The target is a FUR family transcriptional regulator from Leucobacter.

Target sequence: MAEGYGVPARRIREAGLRVTAARVRVWEALHATPHSSVSELALCLGASGPQASLQTLHNAVNDLTRAGLLRRVELPGSAVARYETRVGDAHHHLQCTRCGHVVDVDCAHVTGACLDGDIAGLGVVSSVEVVFRGLCAECAEELA

Starting nanobody, numbered sequentially along its chain: EVQLVESGGGLVQAGGSLRLSCVASGIRLRHRPLAWYRQPPGNERDWVATIREEMINSADSVKGRFTVSRDNAKNTLYLQMNSLEPEDTATYYCWDVRRDIWGQGTLVTVSS

Predicted structure:
């Protein structure tokens, strides 16, 4: 049995996309370091390589997101989108105001009437996204 | 106020080694994309290496010779430079990618 392409390549093919080095490298990079922008990926994957042009990375990220293999994360006050490989669940995010770290917040830790999507007849809610702004655990400990 | 301060530059013979440091104040370096750049005399800044979490990438000209690391407890980014060549002579800068903040630079001179 030929196993020459690894788990990311199999997921990409099963999602209906042609497997390319750019798509595999982008998925692996975001898996290892989630919440990266395309610009950050370009730096981390080496702009010195011919496979890592900025346009190629944008296309790969867009294709993978459209195929459901990445989630696009938009944070308040940020001009650029970030991406992660954690898909298919209802997690949210904390943005640290001191160091800029973005932390996943599991849905079980989020409570409140505003989060159930009942807005008292004002409309029909199709999604709820929560972004906490504050201090990550490490920054909070340093200031305590 | 956020500041990055490089140090460890100096004069070294070809084939030698140097370790540069970039100490941050006002910001924590952990989890941040950070880079080293260098500016040879009379030339533009060139990318040397980038670190984000556990991902490290380097320019082809320095691969195998330069190593990037980060000490989160000391809030310091390092560049270990081995097998130095005269072409490595430059002012070296650390850069916080997200805030677009540069250090003042530290001069490395490699003599033949």
């Amino acid at each position: 049995m030929a196993e020459g392409y690894g788990v990311p390549a199999r997921r990409i093919r099963e999602a209906g996309l042609r497997v390319t080095a750019a798509r595999v490298r982008v998925w692996e990079a975001l898996h290892a370091t989630p919440h990266s922008s395309v610009s950050e990926l370009a730096l981390c994957l080496g702009a010195s390589g011919p496979q890592a042009s900025l346009q190629t990375l944008h296309n790969a990220v867009n294709d993978l997101t459209r195929a459901g293999l990445l989630r696009r994360v938009e944070l308040p006050g940020s001009a650029v989108a970030r991406y992660e490989t954690r898909v298919g669940d209802a997690h949210h995010h904390l943005q640290c105001t001191r160091c800029g770290h973005v932390v996943d917040v599991d849905c079980a830790h989020v409570t409140g009437a505003c989060l159930d999507g009942d807005i008292a007849g004002l409309g029909v809610v199709s999604s709820v996204e929560v972004v906490f702004r504050g201090l990550c655990a490490e920054c909070a400990e340093e200031l305590a | 106020e956020v500041q990055l301060v490089e140090s460890g530059g100096g004069l070294v013979q070809a084939g030698g080694s140097l370790r540069l440091s970039c100490v941050a104040s006002g910001i924590r370096l952990r989890h941040r994309p950070l880079a080293w750049y260098r500016q040879p005399p009379g030339n533009e800044r060139d990318w040397v290496a980038t670190i984000r979490e556990e991902m490290i990438n380097s320019a082809d000209s320095v691969k195998g010779r330069f190593t990037v690391s980060r000490d989160n407890a000391k809030n310091t980014l390092y560049l270990q430079m081995n097998s130095l060549e005269p072409e490595d002579t430059a002012t070296y800068y650390c850069w916080d990618v997200r805030r677009d903040i540069w250090g003042q630079g530290t001069l490395v001179t490699v003599s033949s």

All structures and outcomes described here are computed predictions, unverified by measurement.

What happens when I27T puts a small polar side chain into the binder's CDR1?

Result: Predicted affinity is essentially unchanged. The model cannot place the binder reliably with either isoleucine or threonine, so there are no contacts to compare. The starting sequence remains the best design so far.

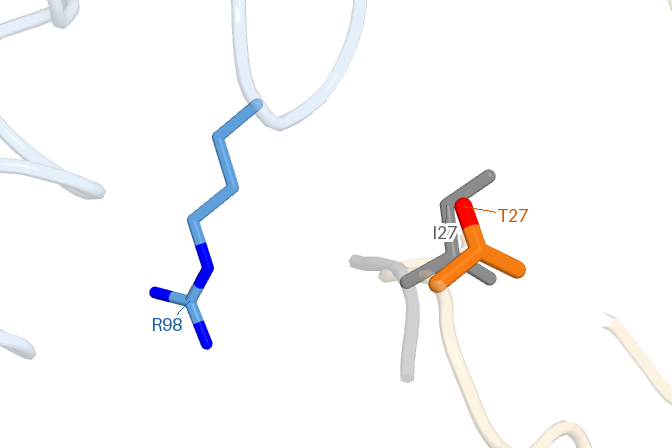
I27T near target Arg98, with the old side chain in gray, the new one in orange and the target in blue. The close-ups each come from a single predicted structure, whose polar contacts are dashed; only those that persist from model to model count as bonds in the text.

How does reversing two charges, with R30E + E54K in CDR1 and CDR2, affect the binder?

Result: The pair is predicted to weaken binding and is dropped. The binder's placement stays uncertain, leaving no structural explanation.

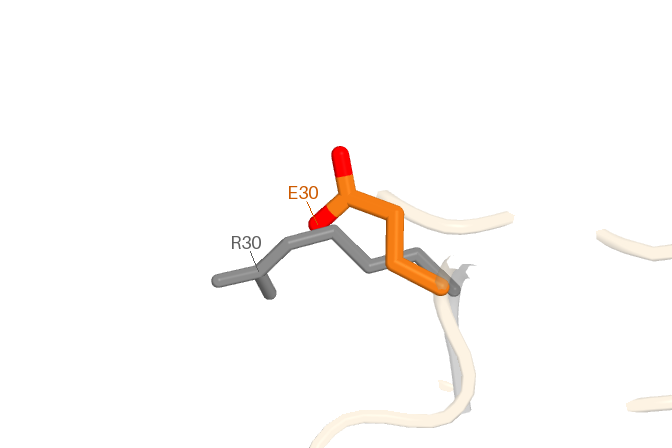
R30E, with the old binder overlaid on the new pose and no target residue near enough to draw.

What does a single charge reversal in CDR2, E53R, do?

Result: Predicted affinity decreases. Neither glutamate nor arginine gives a dependable pose from which to explain this, and Glu53 stays.

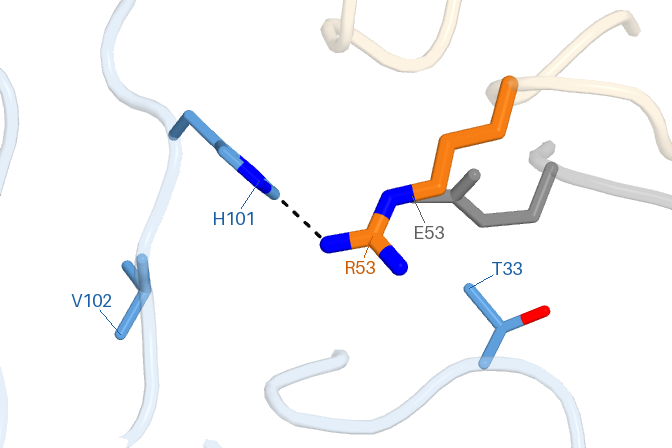
E53R with target Thr33, His101 and Val102.

How does the binder fare with P33N + E53Q, which places amides in CDR1 and CDR2?

Result: This variant is a poorer predicted binder and is set aside. It removes a rigid proline and a negative charge, but with the pose unresolved, neither loss can be singled out.

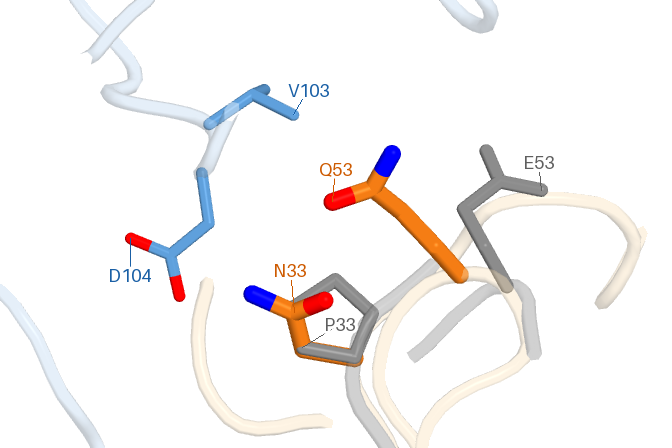
P33N + E53Q with target Val103 and Asp104, the old binder overlaid on the new pose.

What follows from replacing arginines in CDR1 and CDR3 through R32L + R98K?

Result: The predicted effect is negative, so both arginines stay. Again, no reliable interface is available to show why.

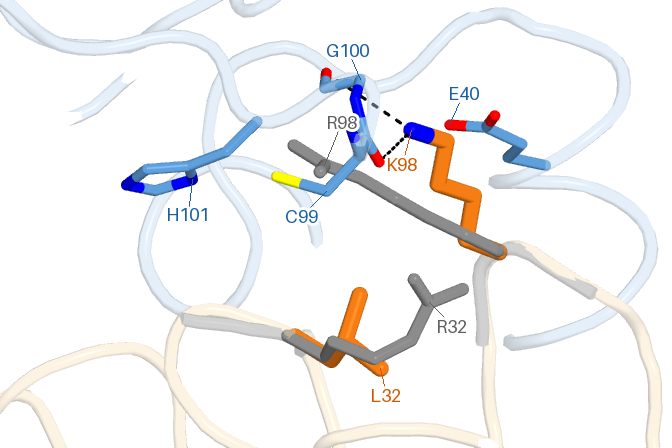
R32L + R98K with target Glu40, Cys99, Gly100 and His101, the old binder overlaid on the new pose.

What if R32S alone shortens that CDR1 side chain?

Result: Predicted binding is stronger, and this becomes the best design so far. The binder now adopts a defined pose, although its Ser32 makes no persistent contact with the target. The benefit may be indirect, perhaps because the long, charged arginine hindered docking.

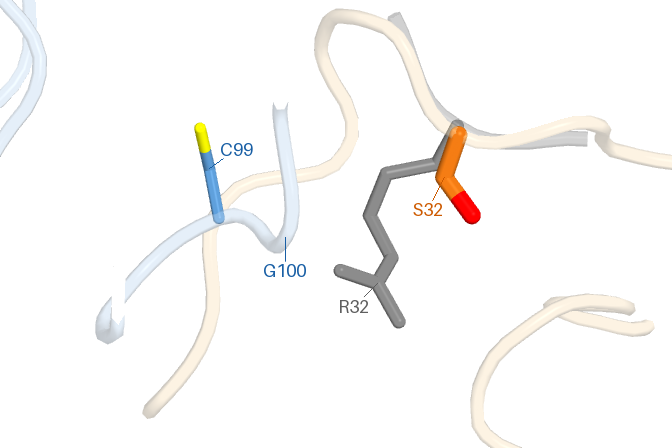
R32S with target Cys99 and Gly100.

With Ser32 in place, what is the effect of R52H in CDR2?

Result: Predicted affinity increases greatly, and the replacement is kept. Binder Arg52 lay against target Thr33, Ser36 and Cys44, hydrogen-bonded to Ser36 and the Pro34 backbone, and formed a salt bridge with Glu40. His52 retains only the packing against Thr33 and Cys44 and the bond to Ser36.

Elsewhere, binder Arg28 leaves target Cys99, and binder Arg98 and Arg99 lose their bonds to the backbones of target His35 and Arg98, respectively. Binder Arg30 also nears the like charge of target Arg98. These changes do not explain the gain, though a compact ring may suit this spot where a target loop meets a helix.

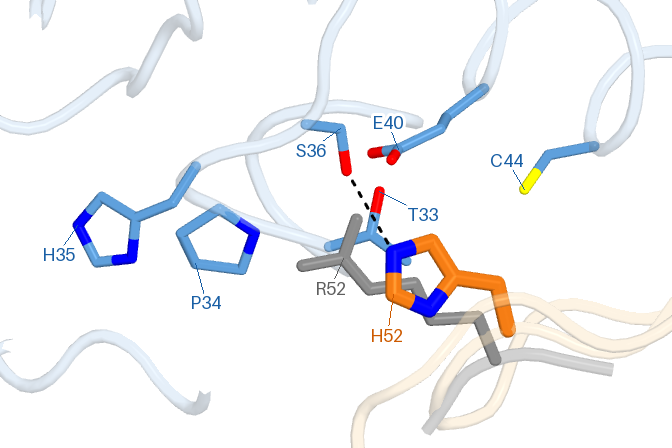
R52H with target Thr33, Pro34, Ser36, Glu40 and Cys44.

What comes of V97T, which exchanges a methyl for a hydroxyl in CDR3?

Result: It is predicted to weaken binding, so valine stays. Both side chains rest against Leu43 on a target helix. Since their shapes are similar, the likely cost is putting a polar group against a hydrophobic surface.

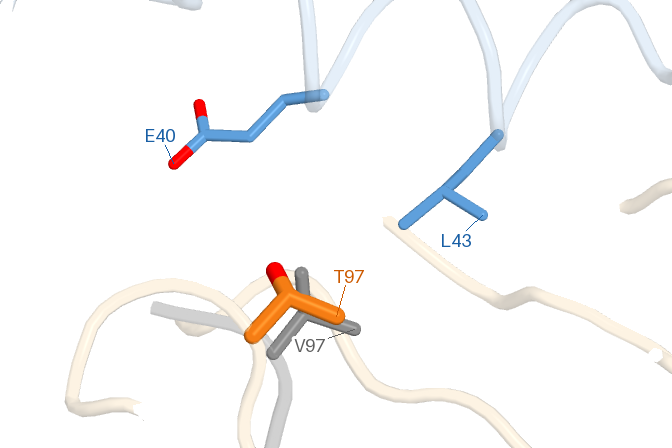
V97T with target Glu40 and Leu43.

How does the neighboring CDR3 position respond to R98M?

Result: Predicted affinity decreases sharply, and the variant is discarded. Binder Arg98 forms a salt bridge with target Glu40 and packs against target Arg82, despite their like charges. Methionine loses both contacts and only grazes target Cys99 and Gly100. The salt bridge appears to be worth more than any relief from repulsion.

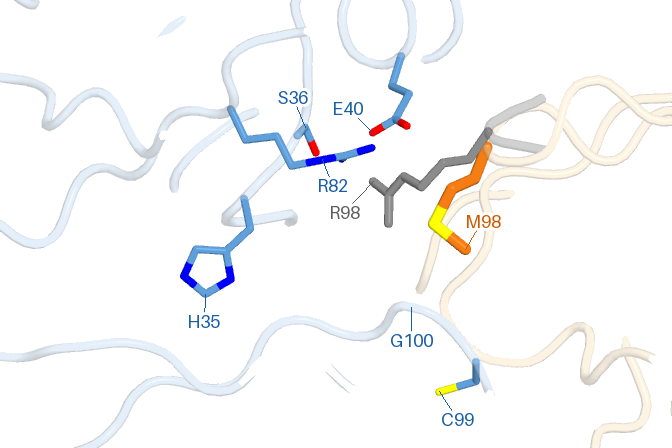
R98M with target Glu40, Arg82, Cys99 and Gly100.

What happens with R30S + R98K, a small polar residue in CDR1 and a different positive one in CDR3?

Result: Predicted binding is much weaker, and neither replacement is kept. Binder Arg30 had salt bridges to target Glu138 and Glu142, though it sat near target Arg98, while binder Arg98 paired with target Glu40. The variant has no trustworthy pose. Disturbing both charged sites may be responsible, but their shares cannot be separated.

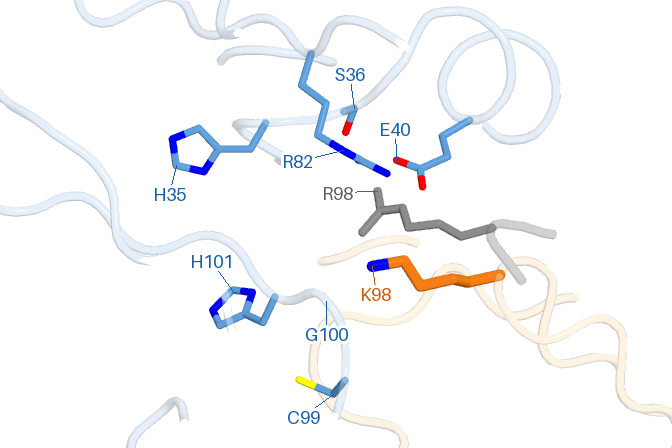
R98K from this pair, with target Glu40, Arg82, Gly100 and His101.

How does E53T + N57F in CDR2 compare with the best design so far?

Result: It is a poorer predicted binder and is not carried forward. Binder Glu53 packed against target Thr33, whereas threonine only brushes Ala32 and Thr33. Binder Asn57 hydrogen-bonded to the backbone of target Cys44 and Leu45. Phenylalanine lies against Cys44 but cannot make those bonds.

Binder Met55 also leaves target Ala29, and binder Arg30 loses both its salt bridge to target Glu138 and its proximity to target Arg98. Binder Arg98 gains packing against target Glu40. The lost backbone bonds are a plausible cause, though neither replacement is tested alone.

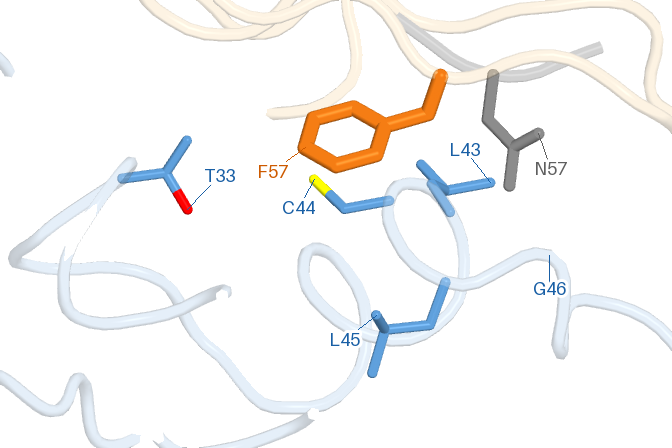
N57F from this pair, with target Leu43, Cys44, Leu45 and Gly46.

What does R30T + R99L, removing positive charges from CDR1 and CDR3, do?

Result: The pair is predicted to strengthen binding and gives the new best design so far. Binder Thr30 only skims target Glu138, giving up the salt bridges to Glu138 and Glu142 but ending the repulsion with target Arg98. Binder Leu99 packs against target Cys99, where arginine had bonded to the backbone.

In addition, the backbone of binder Gly26 now hydrogen-bonds to target Arg98, and binder Ile27 settles against target Arg98 and Cys99. Less positive charge and more nonpolar contact may suit this target loop, but the credit belongs to the pair.

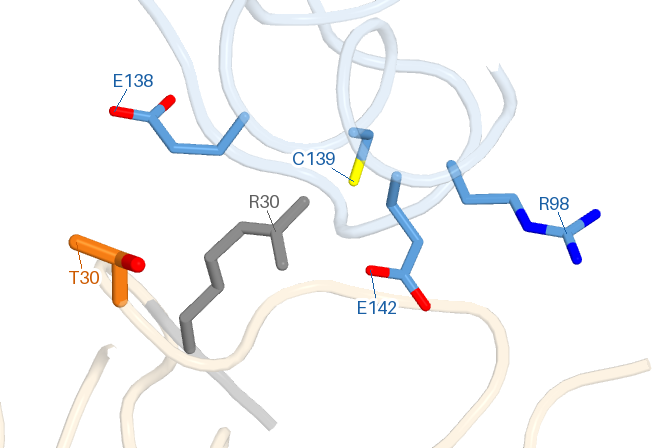
R30T from this pair, with target Arg98, Glu138, Cys139 and Glu142.

In this design, what is the effect of R98K alone in CDR3?

Result: Predicted affinity decreases, so arginine stays. Lysine preserves the packing against target Arg82 and Gly100 and the bond to the Gly100 backbone. However, it loses the salt bridge to target Glu40 while remaining near the positive Arg82. Charge alone seems insufficient, and arginine's longer reach and broad guanidinium group probably matter.

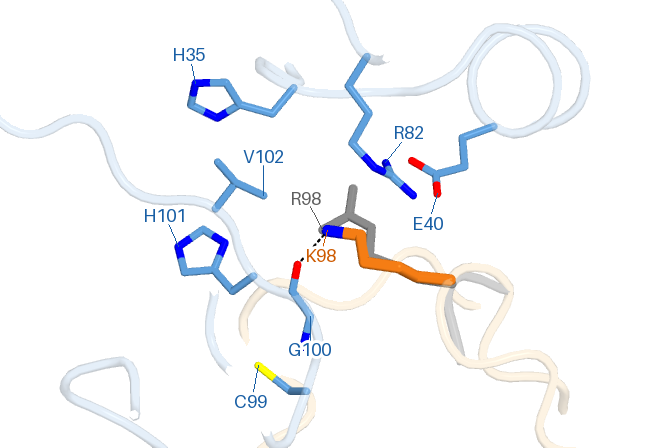
R98K with target Glu40, Arg82 and Gly100.

What follows from H31Q + L99D in CDR1 and CDR3?

Result: The predicted effect is strongly negative, and both are dropped. Binder His31 lay against target His101 and hydrogen-bonded to Glu138, while binder Leu99 covered target Cys99. The variant can no longer be placed reliably. Losing the ring, putting a charge at a nonpolar contact, or both could account for this.

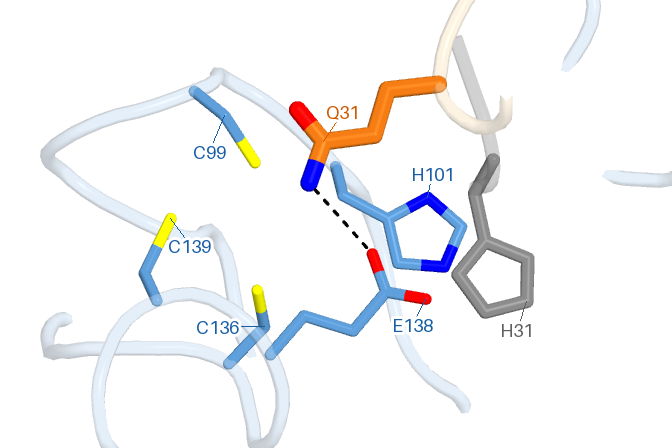
H31Q from this pair, with target His101, Glu138 and Cys139.

How does P33F, an aromatic replacement in CDR1, affect the binder?

Result: This variant is a far poorer predicted binder and is discarded. Binder Pro33 packs against target Glu40, and phenylalanine extends that contact to Leu43 and Cys44. But binder His52 loses target Cys44, and binder Arg98 loses its packing and backbone bond at target Gly100, while gaining packing against Glu40. The bulky ring probably displaces its neighbors, and proline's rigidity may also be missed.

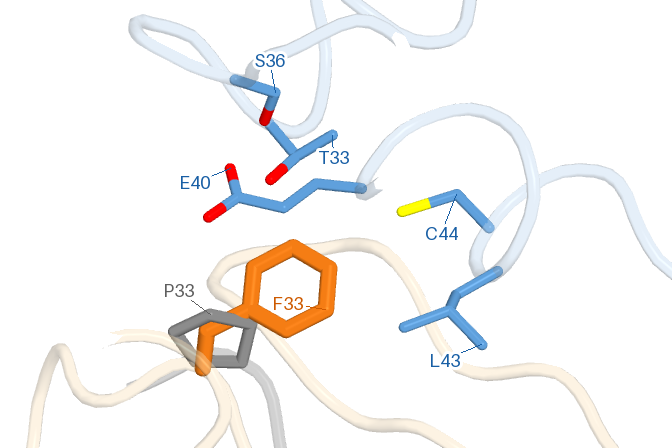
P33F with target Glu40, Leu43 and Cys44.

The best design overall carries R30T + R32S + R52H + R99L. It is a far better predicted binder than the start, with a confidently modelled interface.

Final sequence: EVQLVESGGGLVQAGGSLRLSCVASGIRLTHSPLAWYRQPPGNERDWVATIHEEMINSADSVKGRFTVSRDNAKNTLYLQMNSLEPEDTATYYCWDVRLDIWGQGTLVTVSS

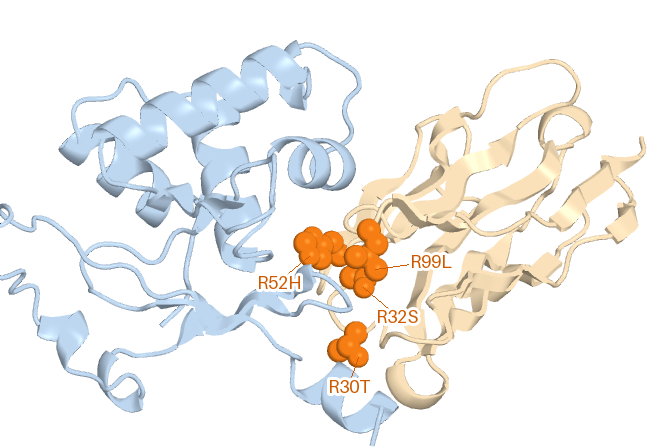
The final complex, with the target in pale blue, the binder in pale orange and side chains that differ from the start as orange spheres.

Along the target helix bearing Glu40, Leu43 and Cys44, the predictions favor a binder with Arg98 reaching Glu40, a compact Pro33 beside that glutamate, nonpolar Val97 against Leu43, and His52 against Thr33 and Cys44. Binder Asn57 supplies an amide for the target backbone at Cys44 and Leu45. Binder Trp47, Thr50, Glu53 and Met55 add packing around this patch, though their individual contributions to the final interface are untested.

At the target's Arg98–Cys99 loop, the predictions favor uncharged partners: the binder's Gly26 backbone, Ile27 and Leu99. Nearby, binder His31 meets target His101 and Glu138, and binder Arg28 pairs with target Glu142. Small, neutral Thr30 and Ser32 accompany these contacts.

The predictions argue against arginine at binder positions 32 and 52, bulk at 33, a hydroxyl at 97, and lysine or methionine at 98. Extra contacts at one position do not ensure stronger predicted binding, so each replacement is best judged by what happens across the whole interface.